Interviewer: The target is an archaeal DUF6879 domain-containing protein, possibly just one domain of it: MLRYFKNFKKYAFRLELLQEYKVDGEKKDFEDFLKTGKIKKEYNDEEYLIIKNAKDRNASMSRVHVFELPLTDYLKFEFKMYKFNELAGEKIFLLDKLDFEKINSNINFDFWLFDDKIVLKMNYDKEGRFLGFEEIRTDLRKFIELKDKLLSISKALKSIS

The starting binder is a nanobody: QVQLQESGGGSVQAGGSLKLSCAASGRTFSTLIVGWFRQAPGQDREFVATINPGGSTLYADSVKGRFTISRDNAKNTGYLQMNSLKPEDTAVYYCAAFKSSKYPPLFLYDYWGQGTQVTVSS

The two are predicted to dock like this:
Amino acid sequence: MLRYFKNFKKYAFRLELLQEYKVDGEKKDFEDFLKTGKIKKEYNDEEYLIIKNAKDRNASMSRVHVFELPLTDYLKFEFKMYKFNELAGEKIFLLDKLDFEKINSNINFDFWLFDDKIVLKMNYDKEGRFLGFEEIRTDLRKFIELKDKLLSISKALKSIS
Amino acid sequence: QVQLQESGGGSVQAGGSLKLSCAASGRTFSTLIVGWFRQAPGQDREFVATINPGGSTLYADSVKGRFTISRDNAKNTGYLQMNSLKPEDTAVYYCAAFKSSKYPPLFLYDYWGQGTQVTVSS
């Protein structure tokens, strides 16, 4: 995966569909958020640098997160964490699940799309823990069209106070 | 760093069985997602199976019901039991491990073994 994030030239796009992801490296910070309502100010890990380096080479990174209301505690935490992604240069968009369903897409899984050339299908168990990825290199038009549609109807995070 | 070494490949007649092993070193194996991928000559690498630290599994449709992924955290080893082998299962089989990044939404780290050949003759 790391090579795709370092080597894309035009864009990387992420669709996120889950209302909770269980990520071990995030557990402590999420528990602290549940107790205090606050997140850490400093965010200088490898993810930040990947986003920053893409912006520095004039490549774009964007993401659409489909959410349900009322927001889960995890999404409240995650949307605050997205501010660090935005500071690094990622464009974050949110879409209500009801509006996502109106698209009536056959694509109903999380994915990364790079440069119109490859999709990584992101697999999760029922608890929201990562199960690895699958590479899709053919029939990419449906993913590209879905990306364009999602970006056209989703609301930018920075426009939501 | 994680280093992965596959073993157990070889030649077998159609209908036979093989068990692949993936020995991991360098990090705590129990926190990694372990997977098997395969590549036939002239083709893209194909997903076969994964198992996460919680024991949840995923299989490609082409191997479901015939292959079983497992792990032994005490031995830092993953396994792929391959039964009812077919000529189309002929490929180099790669062990992979995935480590989550500190923060979502990126899972950046993937580690790969050098591969082990599996050949299924008719």

Where do they meet?

Designer: The binder's CDR3 reaches among the target's helices and touches its N-terminus, while CDR1 and CDR2 meet the target's loop and strand around D125, F130 and L131. Numbering runs sequentially along each chain, without an antibody scheme. Every structure and verdict here comes from computation, not from measured binding. Each variant is compared with the parent sequence, meaning the best design so far.

Interviewer: Take I33→F/L108→W. In CDR1, I33 rests on target F130 and L131. In CDR3, L108 touches target F5, E46 and I50, and pairs backbones with L2. Is this a better binder?

Designer: No, it is predicted to be far poorer, with no reliable placement on the target. Either aromatic ring may be too bulky, but their effects can't be separated.

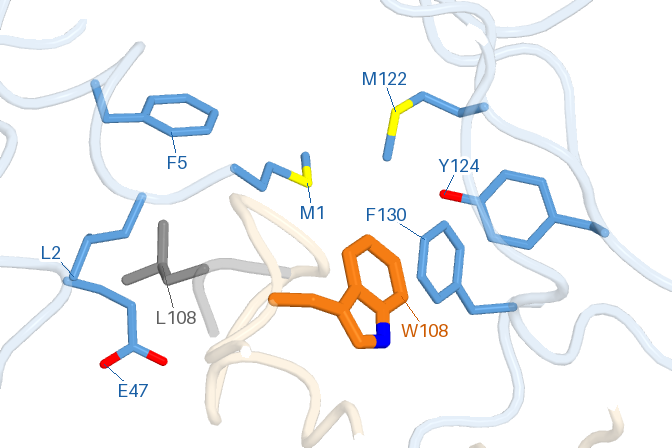
L108→W near target L2, F5 and F130, with the old side chain gray, the new one orange and target residues blue. Only one of the repeated predictions is pictured each time, with dashes for its possible hydrogen bonds; the text counts only contacts that most of the models share.

Interviewer: P105 in CDR3 lies against target E16 and R63, and its backbone hydrogen-bonds to R14. Can I order P105→A without losing binding?

Designer: Yes, predicted binding holds steady. Alanine only grazes those residues, but binder Y103 and P104 find new contacts, which may compensate. The parent sequence stays.

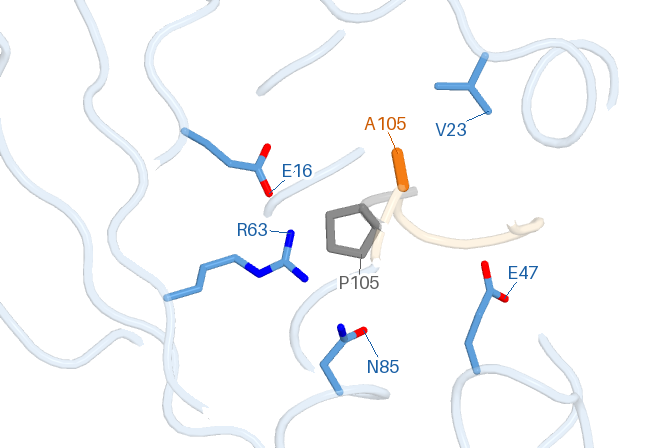
P105→A near target E16 and R63.

Interviewer: Does P104→Q/F107→L/Y109→W, all in CDR3, strengthen binding? On the target, P104 touches V23 and E26, F107 touches F130, and Y109 hydrogen-bonds to E46.

Designer: No, modelled binding roughly matches the parent sequence, which we keep. Q104 hydrogen-bonds to target E16 and E26, and L107 settles against F5, E47 and I50, but W109 touches E46 without the hydrogen bond. Gains and losses may cancel.

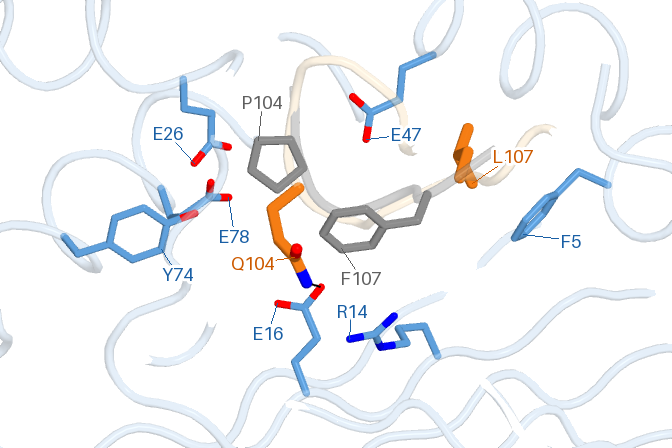
P104→Q/F107→L among target F5, E16, E26 and E47.

Interviewer: Describe how N52→Q/F98→L/F107→L binds. N52 in CDR2 hydrogen-bonds to target D125 and touches L131. In CDR3, F98 covers target G132 and F133, and F107 meets F130.

Designer: Far more weakly in the prediction, with no convincing docked arrangement. Leucine at 107 is tolerated in the previous variant, so suspicion falls on the longer amide at 52 or the lost ring at 98.

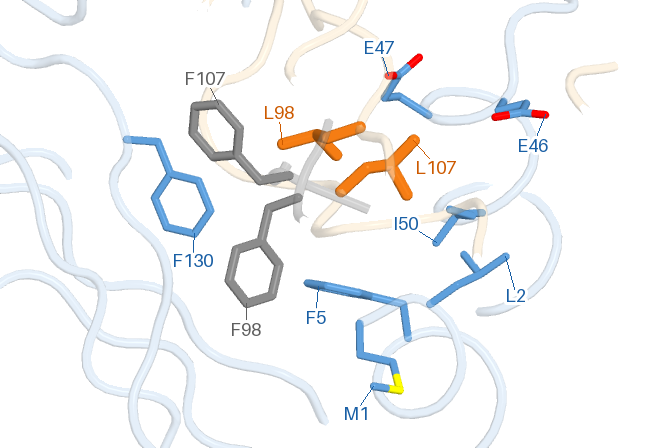
F107→L/F98→L with target F5, I50 and F130.

Interviewer: S56 in CDR2 hydrogen-bonds to target D125, and Y103 in CDR3 lies against target Y43, D45 and M81. Is the binder worse after S56→F/Y103→I?

Designer: Yes, it is expected to bind worse. F56 spreads over target D125, K126, E127 and L131 but cannot make serine's hydrogen bond, and I103 trades tyrosine's partners for E47. Either loss could be responsible.

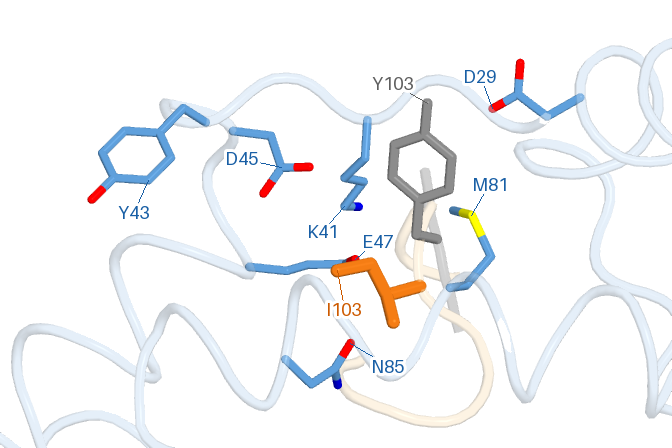
Y103→I near target Y43, D45, E47 and M81.

Interviewer: Is F98→I/S101→R/F107→W a better binder? F98 sits on target G132 and F133, S101 in CDR3 just brushes V23 and E47, and F107 touches F130.

Designer: No, a poorer one by prediction. The binder shifts, with I98 on target F130, W107 on K6 and R101 forming a salt bridge to E46. Framework R45 loses its salt bridge to target E135, so the new charge pair may not repay the displacement.

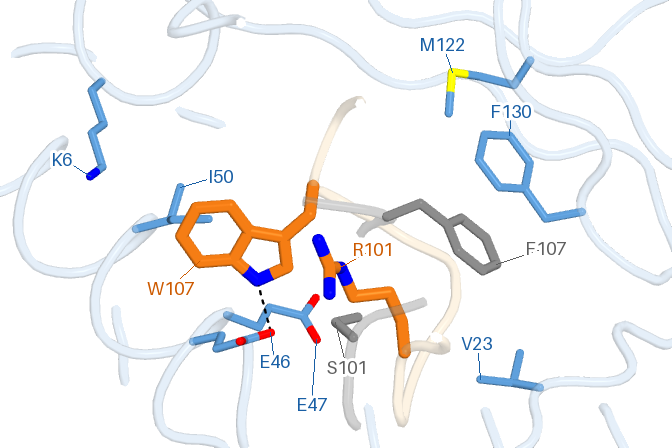
F107→W/S101→R near target K6, E46 and F130.

Interviewer: Can I safely order S56→E alone, replacing the serine that hydrogen-bonds to target D125?

Designer: No, predicted binding drops. The hydrogen bond goes, and glutamate puts a negative charge beside the target's aspartate. Repulsion where there was attraction is the likely cause.

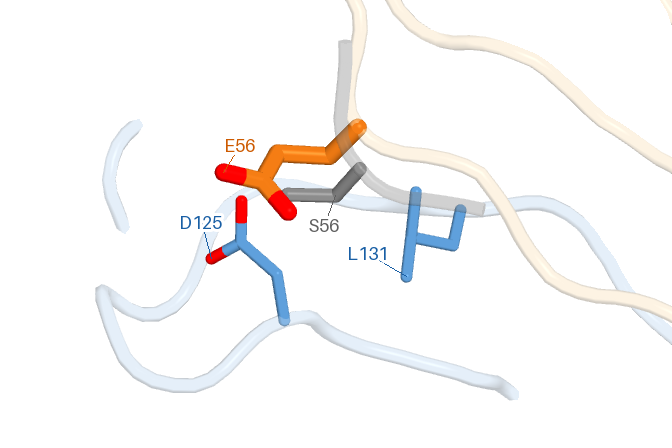
S56→E beside target D125 and L131.

Interviewer: Does N52→H/S56→W/Y109→K bring stronger binding? N52 and S56 both hydrogen-bond to target D125, and Y109 to E46.

Designer: No, computed binding weakens sharply, and no dependable complex emerges. Replacing both small partners of D125 with rings plausibly disrupts that site, though the lysine may contribute.

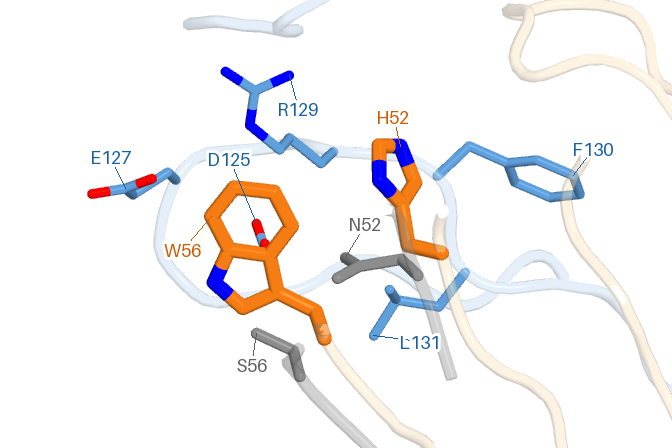
N52→H/S56→W around target D125 and L131.

Interviewer: How does L58→D/Y103→N/L108→V bind? L58 in CDR2 touches target N123, Y103 touches Y43, D45 and M81, and L108 touches F5, E46 and I50.

Designer: Much more weakly, according to the prediction, which finds no settled position for it. All three substitutions remove hydrophobic surface, and the aspartate adds charge near an acidic stretch of the target. No single culprit can be named.

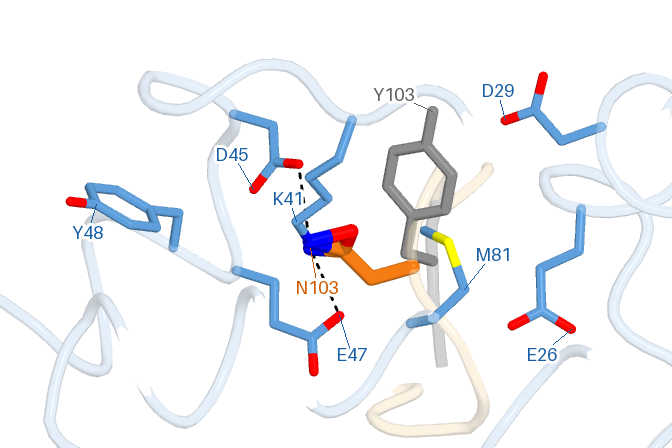
Y103→N near target D45, E47 and M81.

Interviewer: Is binding worse after S101→V/Y103→F/P105→A? S101 skims target V23 and E47, Y103 lies on Y43, D45 and M81, and P105 meets R14, E16 and R63.

Designer: No, it is modelled as about the same, so the parent sequence stands. All three new residues touch the target only lightly, while binder K102 gains a salt bridge to target D29, perhaps offsetting the looser packing.

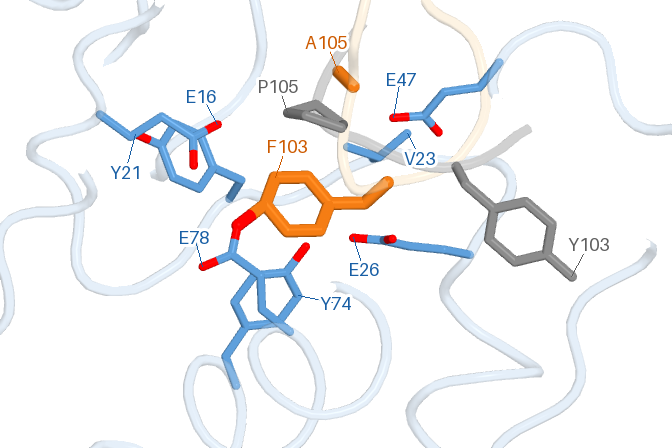
Y103→F/P105→A near target E16, V23 and E26.

Interviewer: T50 in CDR2 rests on target L131 and hydrogen-bonds to its backbone. Is T50→L a better binder?

Designer: No, it is predicted to be much poorer, without a trustworthy bound position. Leucine is larger and has no hydroxyl, so it probably crowds the site while forfeiting the hydrogen bond. This time one substitution accounts for the whole loss.

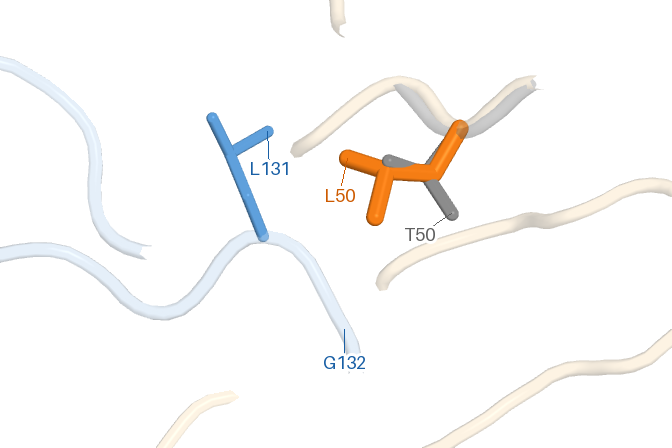
T50→L laid onto the parent sequence's pose, beside target L131 and G132.

Interviewer: I33 contacts target F130 and L131, and Y109 hydrogen-bonds to E46. Can I order I33→Y/Y109→P without worry?

Designer: No, expected binding falls steeply, and the binder has no clear placement. A ring at 33 may again be too large, but proline could also distort CDR3.

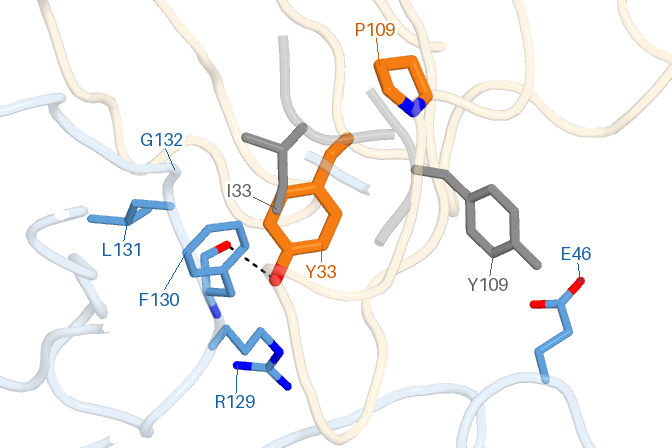
I33→Y/Y109→P with target E46, F130 and L131.

Interviewer: Does F107→L/Y109→H strengthen binding? F107 leans on target F130, and Y109 has its hydrogen bond to E46.

Designer: Yes, stronger binding is predicted, and this becomes the parent sequence. H109 keeps the bond to target E46, L107 lightly touches M1 and F5, and binder N52 gains a hydrogen bond to the backbone of target F130. Smaller side chains may let the binder seat better, though neither substitution can be credited alone.

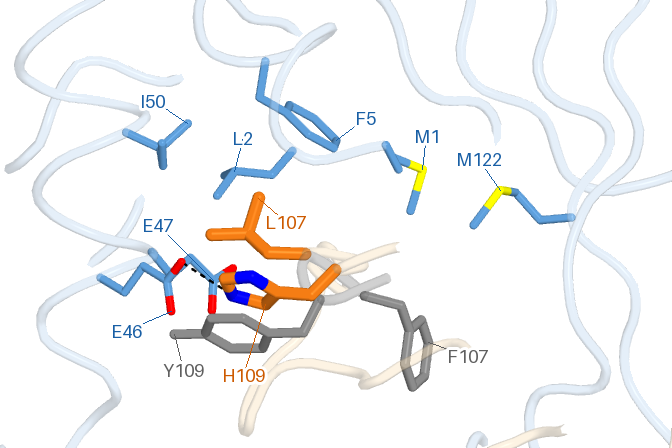
F107→L/Y109→H near target M1, F5 and E46.

Interviewer: In this parent sequence, I33 touches only target F130. Describe how I33→V binds.

Designer: More tightly in the model, so it is carried forward. Valine is a carbon shorter, yet reaches both target F130 and L131. Binder D110 loses a salt bridge to target R3 but gains a hydrogen bond to L2's backbone. I infer that space at 33 is tight, which also fits the results with aromatic rings there.

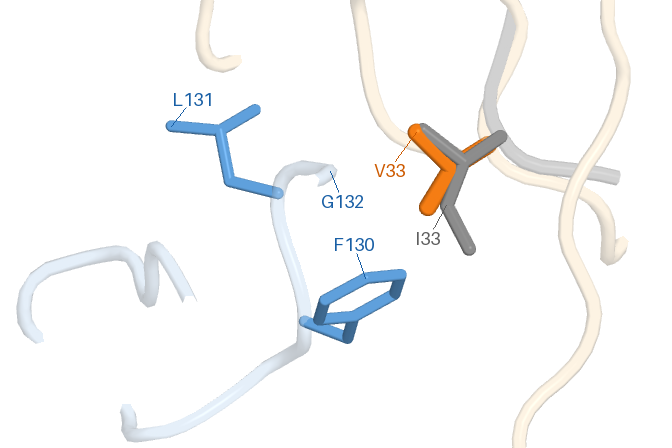
I33→V against target F130 and L131.

Interviewer: Is the binder worse after K99→R/S100→L/L106→Y in CDR3? K99 has no lasting target contact, and S100 grazes V23. L106 touches target E47, I51 and W112, with a backbone hydrogen bond to W112.

Designer: No, it is predicted to bind better and becomes the parent sequence. Y106 lies against target V23 and E26 and hydrogen-bonds to E26, Y74 and E78. L100 packs against target F130, while R99 still makes no steady contact. A hydroxyl among polar partners and a leucine against a ring are both plausible gains, but neither is isolated.

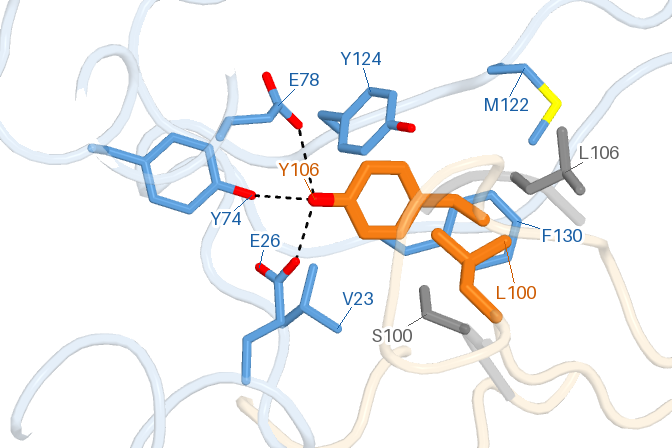
L106→Y/S100→L with target E26, Y74, E78 and F130.

Interviewer: Is N52→M/F98→Y/K102→S a better binder? N52 now hydrogen-bonds to target D125 and the F130 backbone, F98 touches F133, and K102 in CDR3 touches G25.

Designer: No, the prediction is far poorer, with no credible binding arrangement. Methionine cannot replace asparagine's hydrogen bonds, which is a likely cause, though the other substitutions may share the blame.

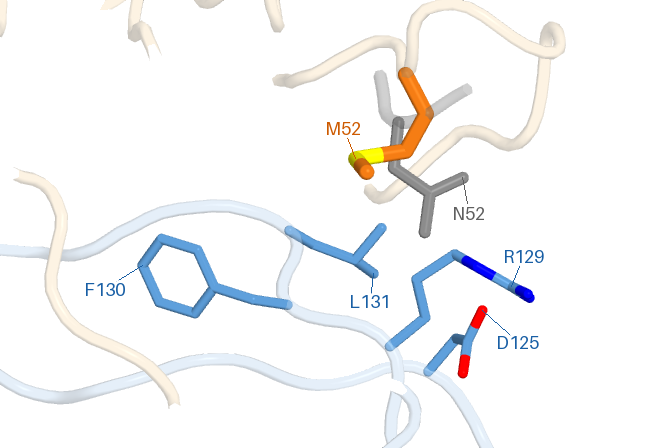
N52→M near target D125, F130 and L131.

Interviewer: L58 now packs against target N123 and L131. Can I order L58→N without losing binding?

Designer: Yes, computed binding holds about level. N58 still touches target L131 and adds a hydrogen bond to E134, apparently a fair exchange for the N123 contact. The parent sequence keeps leucine.

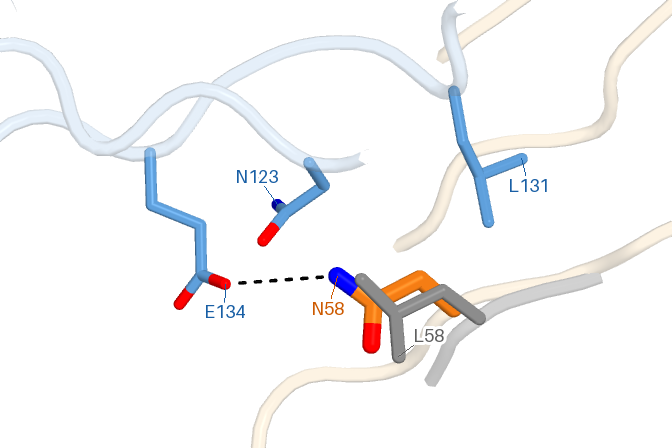
L58→N among target N123, L131 and E134.

Interviewer: Does V33→Y/L58→G/D110→S bring stronger binding? V33 sits on target F130 and L131, L58 on N123 and L131, and D110 in CDR3 hydrogen-bonds to L2's backbone.

Designer: No, predicted binding weakens greatly. S110 still bonds to target L2, but Y33 touches only F130 and G58 loses steady contact. The binder shifts, and its N52 loses its hold on target D125, F130 and L131. Extra bulk at 33 and a gap at 58 may together unseat it.

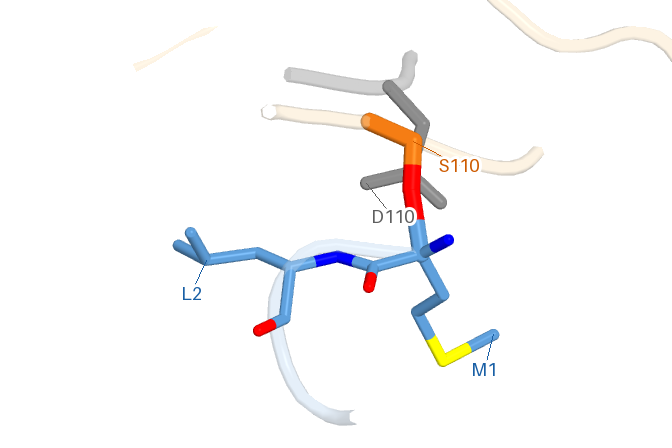
D110→S beside target M1 and L2.

Interviewer: Which design is best overall?

Designer: The one carrying I33→V/K99→R/S100→L/L106→Y/F107→L/Y109→H. It has a confidently modelled interface and is predicted to bind far better than the start: QVQLQESGGGSVQAGGSLKLSCAASGRTFSTLVVGWFRQAPGQDREFVATINPGGSTLYADSVKGRFTISRDNAKNTGYLQMNSLKPEDTAVYYCAAFRLSKYPPYLLHDYWGQGTQVTVSS

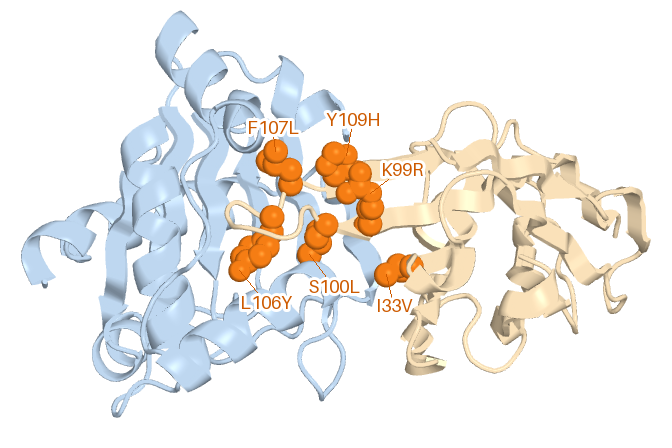
The final complex, with the target pale blue, the binder pale orange and side chains that differ from the start as orange spheres.

Interviewer: What does this target want from a binder?

Designer: Around target D125, F130 and L131, the predictions favor a close fit from small side chains: valine at binder position 33, and T50, N52 and S56 supplying hydrogen bonds. Position 58 accepts leucine or asparagine.

In CDR3, they favor F98 against target F133, leucine at 100 against F130, and leucines at 107 and 108 around F5. Y106 supplies a hydroxyl to target E26, Y74 and E78, and L108 and D110 hold the backbone of L2. Histidine suits 109, where it ends up against target M1. Much of this evidence comes from combined substitutions. Position 105 tolerates alanine, and an aromatic ring at 103 seems preferable.

The clearest things to avoid are leucine at 50 and a negative charge at 56. Every variant with a ring at 33, or with N52 or F98 replaced, also has weaker predicted binding, although each carries other substitutions too.